Q: What is the target?

A: It is a YlbF family regulator from Enterococcus, or possibly one domain of that protein. The binder is a nanobody.

Q: Here is the target sequence: MIYDEAFFEIEDQIDSLVTVIKASETCRNYQIAKQTMHQDPVAQELMRTFSEKKLDFERIEAYGAYAPDFKEKKRAMRTAKRQLDLNEQVSEYRWSETQLQRLLDELTVAISTCFSPTVKVDAGSPFFQSKSSCGGNCHARG

And here is the starting nanobody: EVQLVESGGGVVQPGGSLRLSCVASRILSDIDSMAWYRQTPGNQRDWLATINSDGETSYADSVKGRFTVSRDNAKNTVYLQMNSLRPEDTALYYCRDLDWGYWGQGTLVTVSS

Structure prediction before any mutation:
């Protein structure tokens, strides 16, 4: 890698982009939803219950076919997971996480598309973009 | 990754019916639980109904008896049959994969005379 003036300018632009992303409504909504979920006693109890049922299952999973309560403990873990995911604060956290992930995926695709139409983009891409050649101008595609 | 695409929204008169569809990009039989939600402007998404892989369903009190959730694993589709629609049912309707937490993009239902 060449550490020239253009490279250091790229680092500065990355810092600026991160600052703008952190100030966005999408990122703010994620941080608020995350904090709200962690402060909610009902959501925290559901997390604790799921962790407990998961641990109960994992203890007997190591014994496999010899575990007398295998199906019962697996069902208890699945039920606890479902109740956790249906909680309103957990659901809002997952929604906001999804929106932030979509924003980051769009940015990743936009950046990668600018450099080479022949380079495969494997990371974080429901929008696999190896098909497009940008020529000289690159735009985010919705 | 799973993409979920809702459809079937539209404008309907009070007392009318609509059937919403949610098509999954992966084999639906690999997903244990699917749910329907709705959102009105300025509010969070409200849970409406859940359907599990064994066919067990549950409903919010606000829609019990009017809405029915079903799934067709051969078509990778979950349905929400909405009957006896009211103006307060006007919302964006989303489907959600409860195993992985994925959300659809939503379909608009408007109930007005």
């Amino acid at each position: 890698m060449i550490y020239d003036e253009a490279f250091f300018e790229i680092e500065d632009q990355i810092d600026s982009l991160v600052t703008v992303i952190k100030a966005s409504e999408t990122c703010r909504n994620y941080q608020i939803a995350k904090q709200t979920m962690h402060q909610d006693p009902v959501a925290q109890e559901l997390m604790r219950t799921f962790s407990e049922k998961k641990l109960d299952f994992e203890r007997i999973e190591a014994y496999g076919a010899y575990a007398p309560d295998f199906k019962e403990k697996k069902r208890a873990m699945r039920t606890a997971k479902r109740q956790l995911d249906l909680n309103e604060q957990v659901s809002e956290y997952r929604w906001s996480e999804t929106q932030l992930q979509r924003l980051l995926d769009e940015l990743t695709v936009a950046i990668s598309t600018c450099f080479s139409p022949t380079v495969k983009v494997d990371a974080g891409s429901p929008f696999f973009q190896s098909k497009s050649s940008c020529g000289g101008n690159c735009h985010a595609r919705g | 990754e799973v993409q979920l695409v809702e459809s079937g929204g539209g404008v309907v008169q009070p007392g009318g019916s609509l059937r919403l569809s949610c098509v999954a990009s992966r084999i639906l039989s690999d997903i244990d639980s699917m749910a329907w939600y709705r959102q009105t402007p300025g509010n969070q998404r409200d849970w409406l109904a859940t359907i599990n892989s064994d066919g067990e369903t549950s409903y919010a009190d606000s829609v019990k008896g009017r809405f029915t959730v079903s799934r067709d694993n051969a078509k990778n589709t979950v349905y929400l049959q909405m009957n006896s629609l009211r103006p307060e049912d006007t919302a964006l309707y989303y489907c959600r994969d409860l195993d992985w937490g994925y959300w659809g993009q939503g379909t608009l239902v408007t109930v007005s005379s």

Which site are we discussing?

A: A helical surface of the target, running from R78 to R102. Numbering is sequential along each chain, with no antibody scheme. All structures and binding changes here are computed, and none is confirmed by measurement.

Q: The first step is L98I, in the binder's CDR3. What happens?

A: It is predicted to be harmful. Isoleucine moves the side chain's branch closer to the backbone, but neither version settles into a reliable pose, so contacts cannot explain the difference. The starting sequence remains the working design.

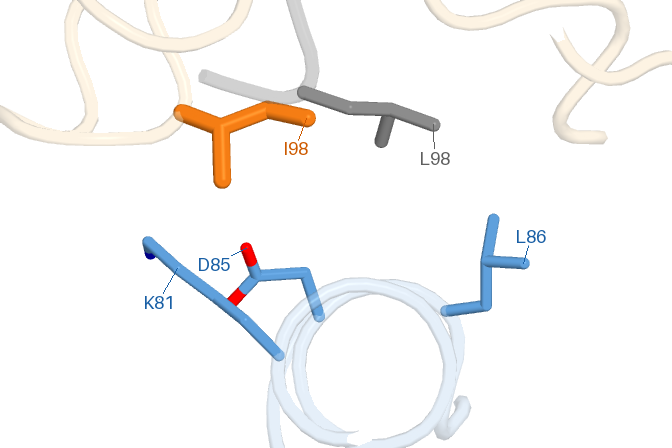
L98I near target K81, D85 and L86, with the old side chain in gray, the new one in orange and target residues in blue. Dashes in these pictures mark polar contacts in a single prediction; the text follows the consensus of the predictions, so the two can differ.

Q: What about N52D, in CDR2?

A: The predicted effect is strongly positive. The previously uncertain complex now has a defined pose, in which binder D52 forms a salt bridge with target R82. Aspartate is nearly the same size as asparagine, so its negative charge probably helps anchor the loop against this basic patch. N52D enters the working design.

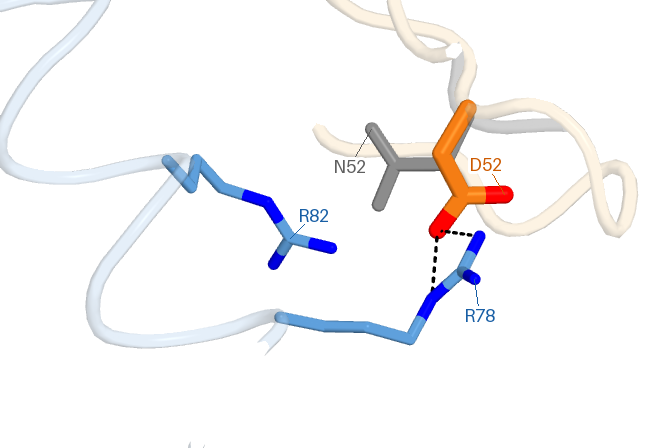
N52D with target R78 and R82, the old binder laid onto the new pose.

Q: And D32Y, in CDR1?

A: That is predicted to be very harmful. Binder D32 has no consistent contact with the target, yet with tyrosine the pose becomes uncertain. Lost negative charge or added bulk could be responsible, but the contacts do not say. D32 stays.

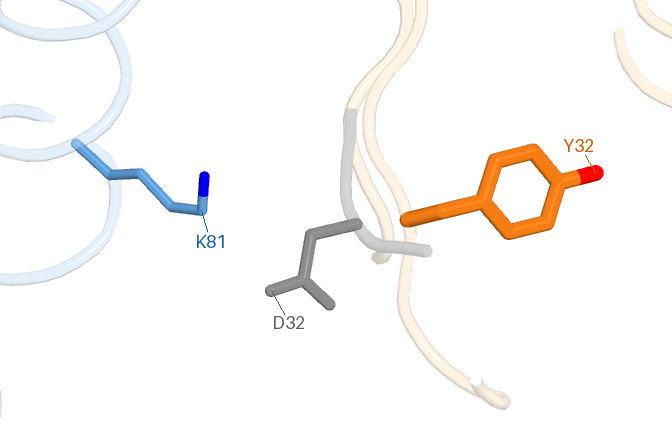
D32Y near target K81, the variant laid onto the earlier design's pose.

Q: How does D54E, in CDR2, fare?

A: Its predicted effect is negative. Binder D54 forms a salt bridge with target R78, and glutamate keeps that bridge while also resting against the arginine. No lost contact accounts for the result, though the longer, more flexible side chain may cost more to hold in place. Aspartate is retained.

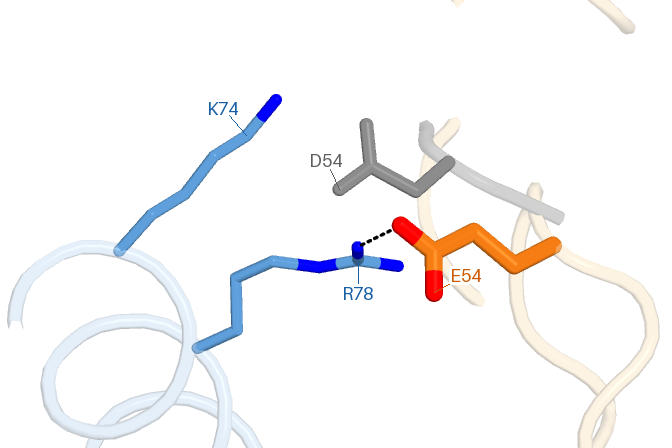
D54E with target K74 and R78.

Q: Back in CDR3, what does L98Y do?

A: It is predicted to be highly harmful. In the working design, binder L98 nestles against target D85 and L86, whereas the tyrosine variant has no dependable placement. A large, rigid ring may not fit where leucine does, so the replacement is dropped.

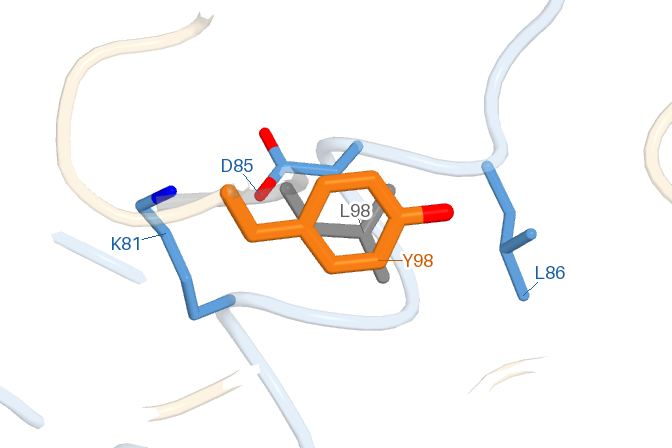
L98Y with target K81, D85 and L86.

Q: What comes of R96S, in the same loop?

A: It is predicted to be harmless, with essentially no change. Binder R96 hydrogen-bonds to the backbone of target D85 and to S91, which it also lies against. The much shorter serine holds none of these contacts, but binder L98 gains a backbone hydrogen bond with target R94, which may compensate. With no advantage, the working design keeps R96.

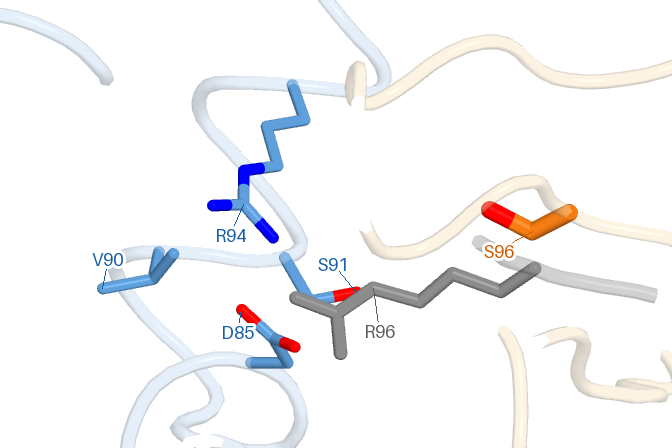
R96S with target D85, V90, S91 and R94.

Q: What about T50S, in CDR2?

A: The predicted effect is negative. Binder T50 only grazes target L86, and serine instead brushes target R82. Removing threonine's methyl group presumably leaves less nonpolar surface at a spot that is already loosely filled. This replacement is not kept.

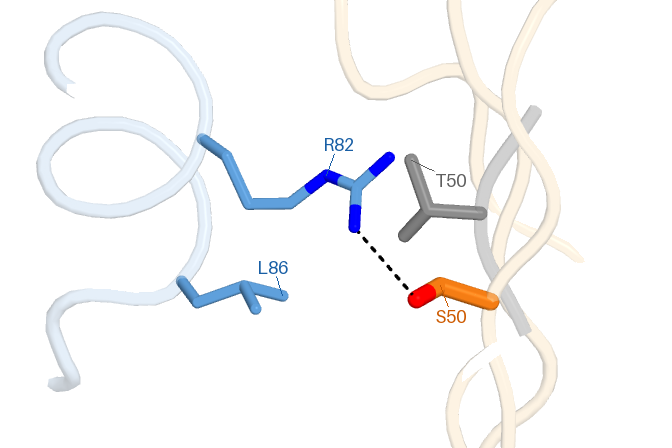
T50S with target R82 and L86.

Q: And L98V, in CDR3?

A: A large negative effect is predicted. Leucine's fit against target D85 and L86 gives way to an unresolved pose. Valine is also hydrophobic, but shorter and branched nearer the backbone. Since isoleucine and tyrosine also fare worse, leucine's particular shape seems to matter, and it stays.

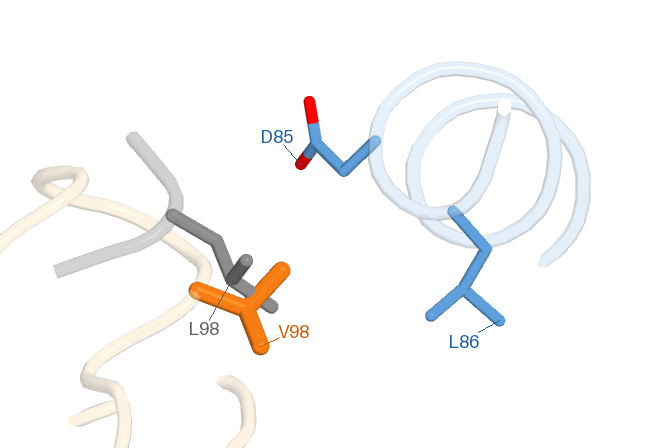
L98V with target D85 and L86.

Q: What happens with D54N, in CDR2?

A: It is predicted to be harmful. The salt bridge to target R78 disappears, and the neutral asparagine finds no lasting partner. Taken with the glutamate result, this suggests the position favors both a negative charge and a short side chain. D54 remains.

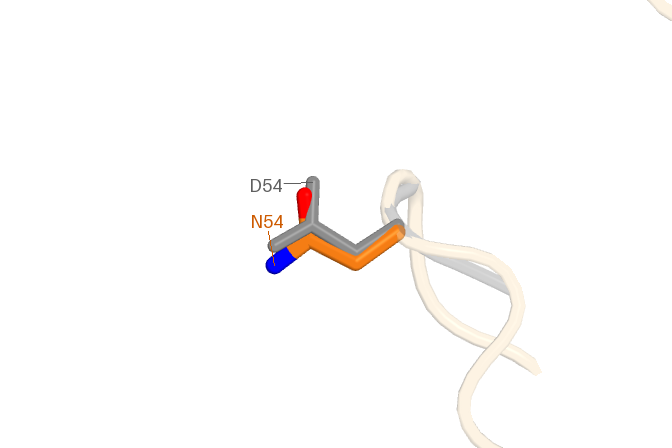
D54N with the old binder laid onto the new pose, and no target residue close enough to be drawn.

Q: How about G101N, in CDR3?

A: This replacement is predicted to be helpful. Glycine makes only glancing contact with target R94 and T98. Asparagine lies along R94 and hydrogen-bonds to its backbone and to T98. Meanwhile, binder R96 stops leaning on target S91 and sits near the like charge of R94, but the amide's new contacts apparently outweigh that. G101N joins N52D in the working design.

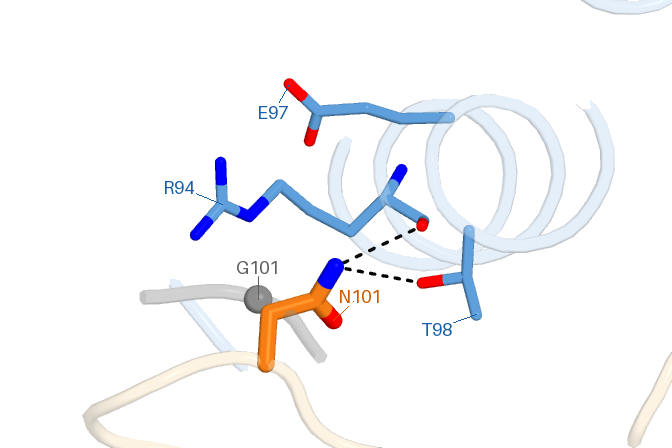
G101N with target R94, E97 and T98.

Q: What does N101D do at that position?

A: The predicted effect is strongly negative. Aspartate still lies against target R94 and forms a salt bridge with it, but loses asparagine's hydrogen bonds and comes close to the negative target D85. Elsewhere, binder S33 and T50 gain contacts with target R82, while R96 returns against S91 and away from R94. The lost bonds and the repulsion seem to dominate, so N101 stays.

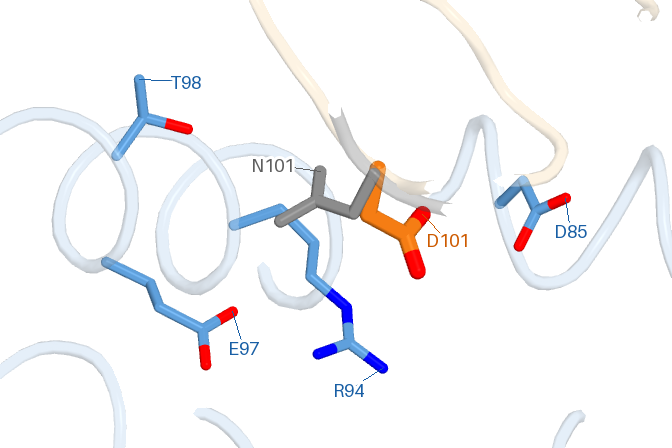
N101D with target D85, R94, E97 and T98.

Q: And the opposite charge, N101R?

A: It too is predicted to be very harmful. Arginine rests against target E97, forms a salt bridge with it and has a backbone hydrogen bond with T98. However, the bond to the backbone of target R94 is gone, and the new positive charge sits near that arginine. Binder R96 shifts as in the previous step. A salt bridge again seems poor compensation, and asparagine is kept.

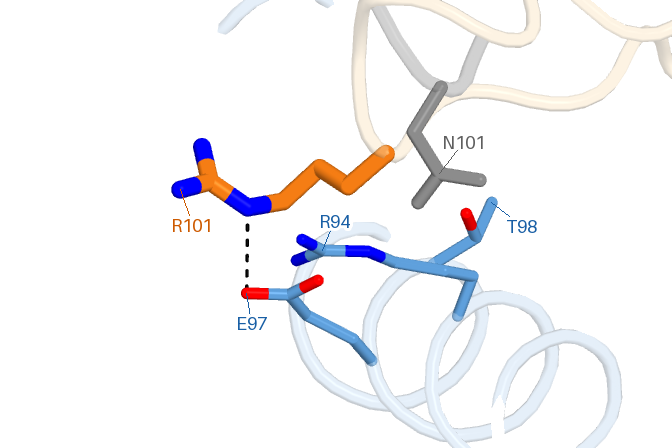
N101R with target R94, E97 and T98.

Q: What is the result for N101E?

A: It is predicted to be harmful, though less so than aspartate or arginine. Glutamate keeps contact with target R94 and has a backbone hydrogen bond with T98, but loses the bond to the R94 backbone and approaches the like charge of D85. Binder Y37 and R96 also lose their hydrogen bonds to target S91, although R96 leans on it again. With both acidic and basic neighbors here, a neutral amide seems better suited, and N101 remains.

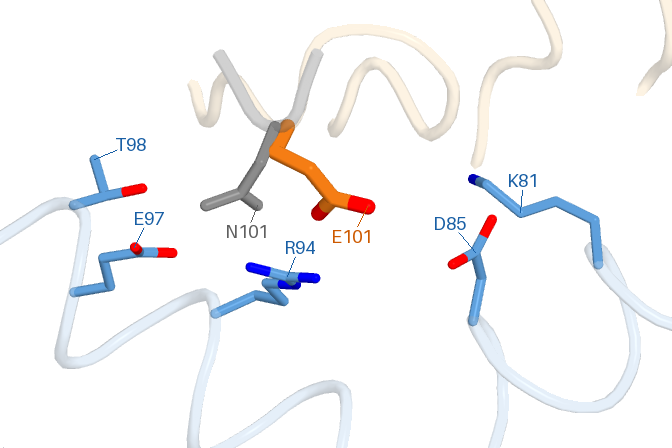
N101E with target K81, D85, R94, E97 and T98.

Q: How does N101W fare?

A: Its predicted effect is severely negative. In place of asparagine's contacts with target R94 and T98, there is no trustworthy pose. Tryptophan is neutral but probably too bulky, and it cannot reproduce the amide's hydrogen bonding. The working design is unchanged.

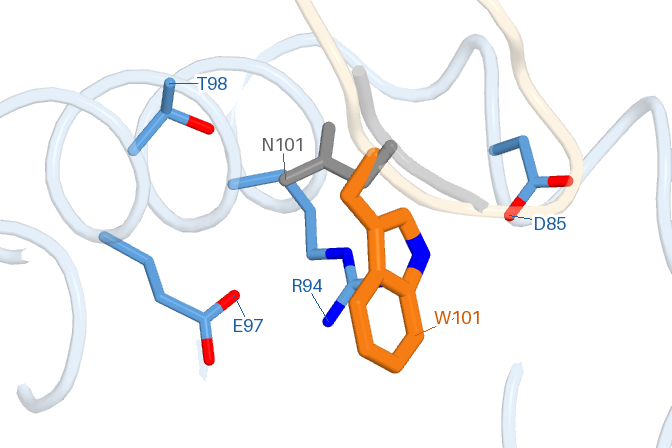
N101W with target D85, R94, E97 and T98, the variant laid onto the earlier design's pose.

Q: Returning to CDR2, what about D52W?

A: That is predicted to be highly harmful. Tryptophan trades the salt bridge with target R82 for surface contact with R82 and L86, and binder D32 and D54 pair with R82 instead. In CDR3, R96 loses its bond to the backbone of target D85, and L98 loses touch with L86. The ring may disturb the neighboring loop's fit as well as removing a useful charge. D52 is retained.

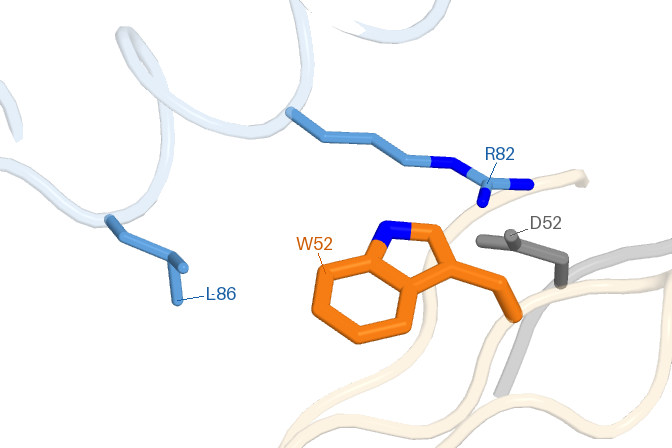
D52W with target R82 and L86.

Q: And T50F, also in CDR2?

A: The predicted effect is positive. Where threonine only skims target L86, phenylalanine presses against both L86 and R82. The pose shifts, so that binder D52 switches its salt bridge from target R82 to R78, and framework Y37 settles against target S91. An aromatic ring suits leucine and the long stem of arginine. Since the smaller serine fares worse, filling this space is a plausible explanation, though the shift may contribute. T50F is carried forward.

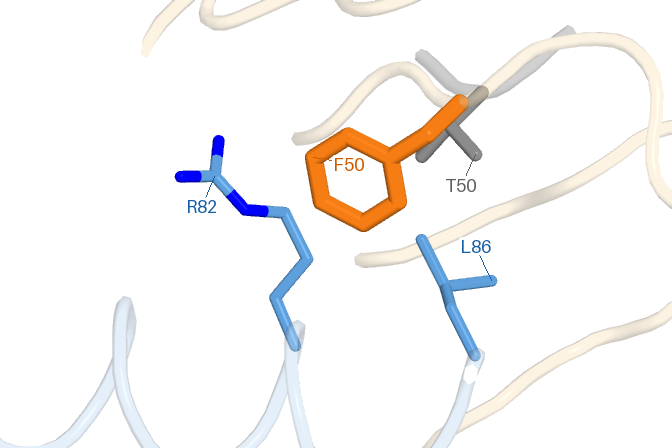
T50F with target R82 and L86.

Q: Which design is best overall?

A: The one combining T50F, N52D and G101N. It is predicted to bind far better than the start, and its modelled interface is well defined.

Its sequence is: EVQLVESGGGVVQPGGSLRLSCVASRILSDIDSMAWYRQTPGNQRDWLAFIDSDGETSYADSVKGRFTVSRDNAKNTVYLQMNSLRPEDTALYYCRDLDWNYWGQGTLVTVSS

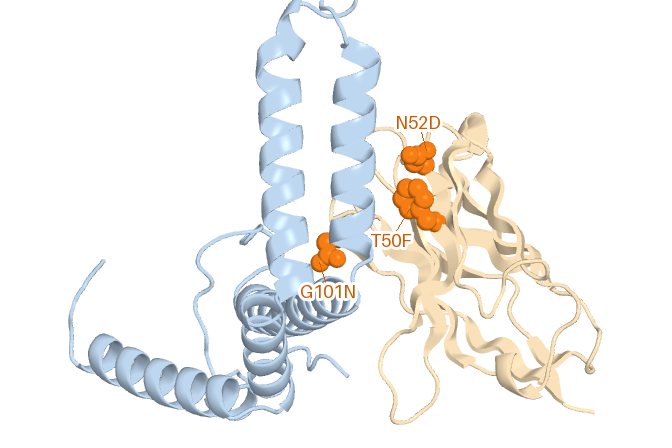
The whole final complex, with the target in pale blue, the binder in pale orange and side chains that differ from the start as orange spheres.

Q: What does this target want from a binder?

A: At the basic end of the site, the predictions favor acidic side chains. Binder D32, D52 and D54 pair with target R78, E56 with R82, and D99 with K81. Aspartate is preferred over the alternatives tried at 32, 52 and 54.

Around target L86, they favor well-fitted hydrophobic groups: phenylalanine at binder position 50 and leucine at 98, with framework W47 alongside. Near target R94 and T98, they favor a small, neutral amide at binder position 101. Binder R96 contacts target D85, S91 and R94, but seems dispensable, judging by an earlier design.

The framework also carries part of the modelled interface. Binder Y37 meets target S91, Q44 and R45 meet E92, and R45, Y94 and W103 lie against W95, with W103 also reaching T98 and R102. No step replaces these residues, so their preferences are untested.

The predictions argue against either charge at binder position 101, shrinking 50, reshaping 98, and lengthening or neutralizing 54. They also disfavor the large rings tried at 32, 52, 98 and 101. A new salt bridge or extra bulk appears useful only when it suits the surrounding residues as well.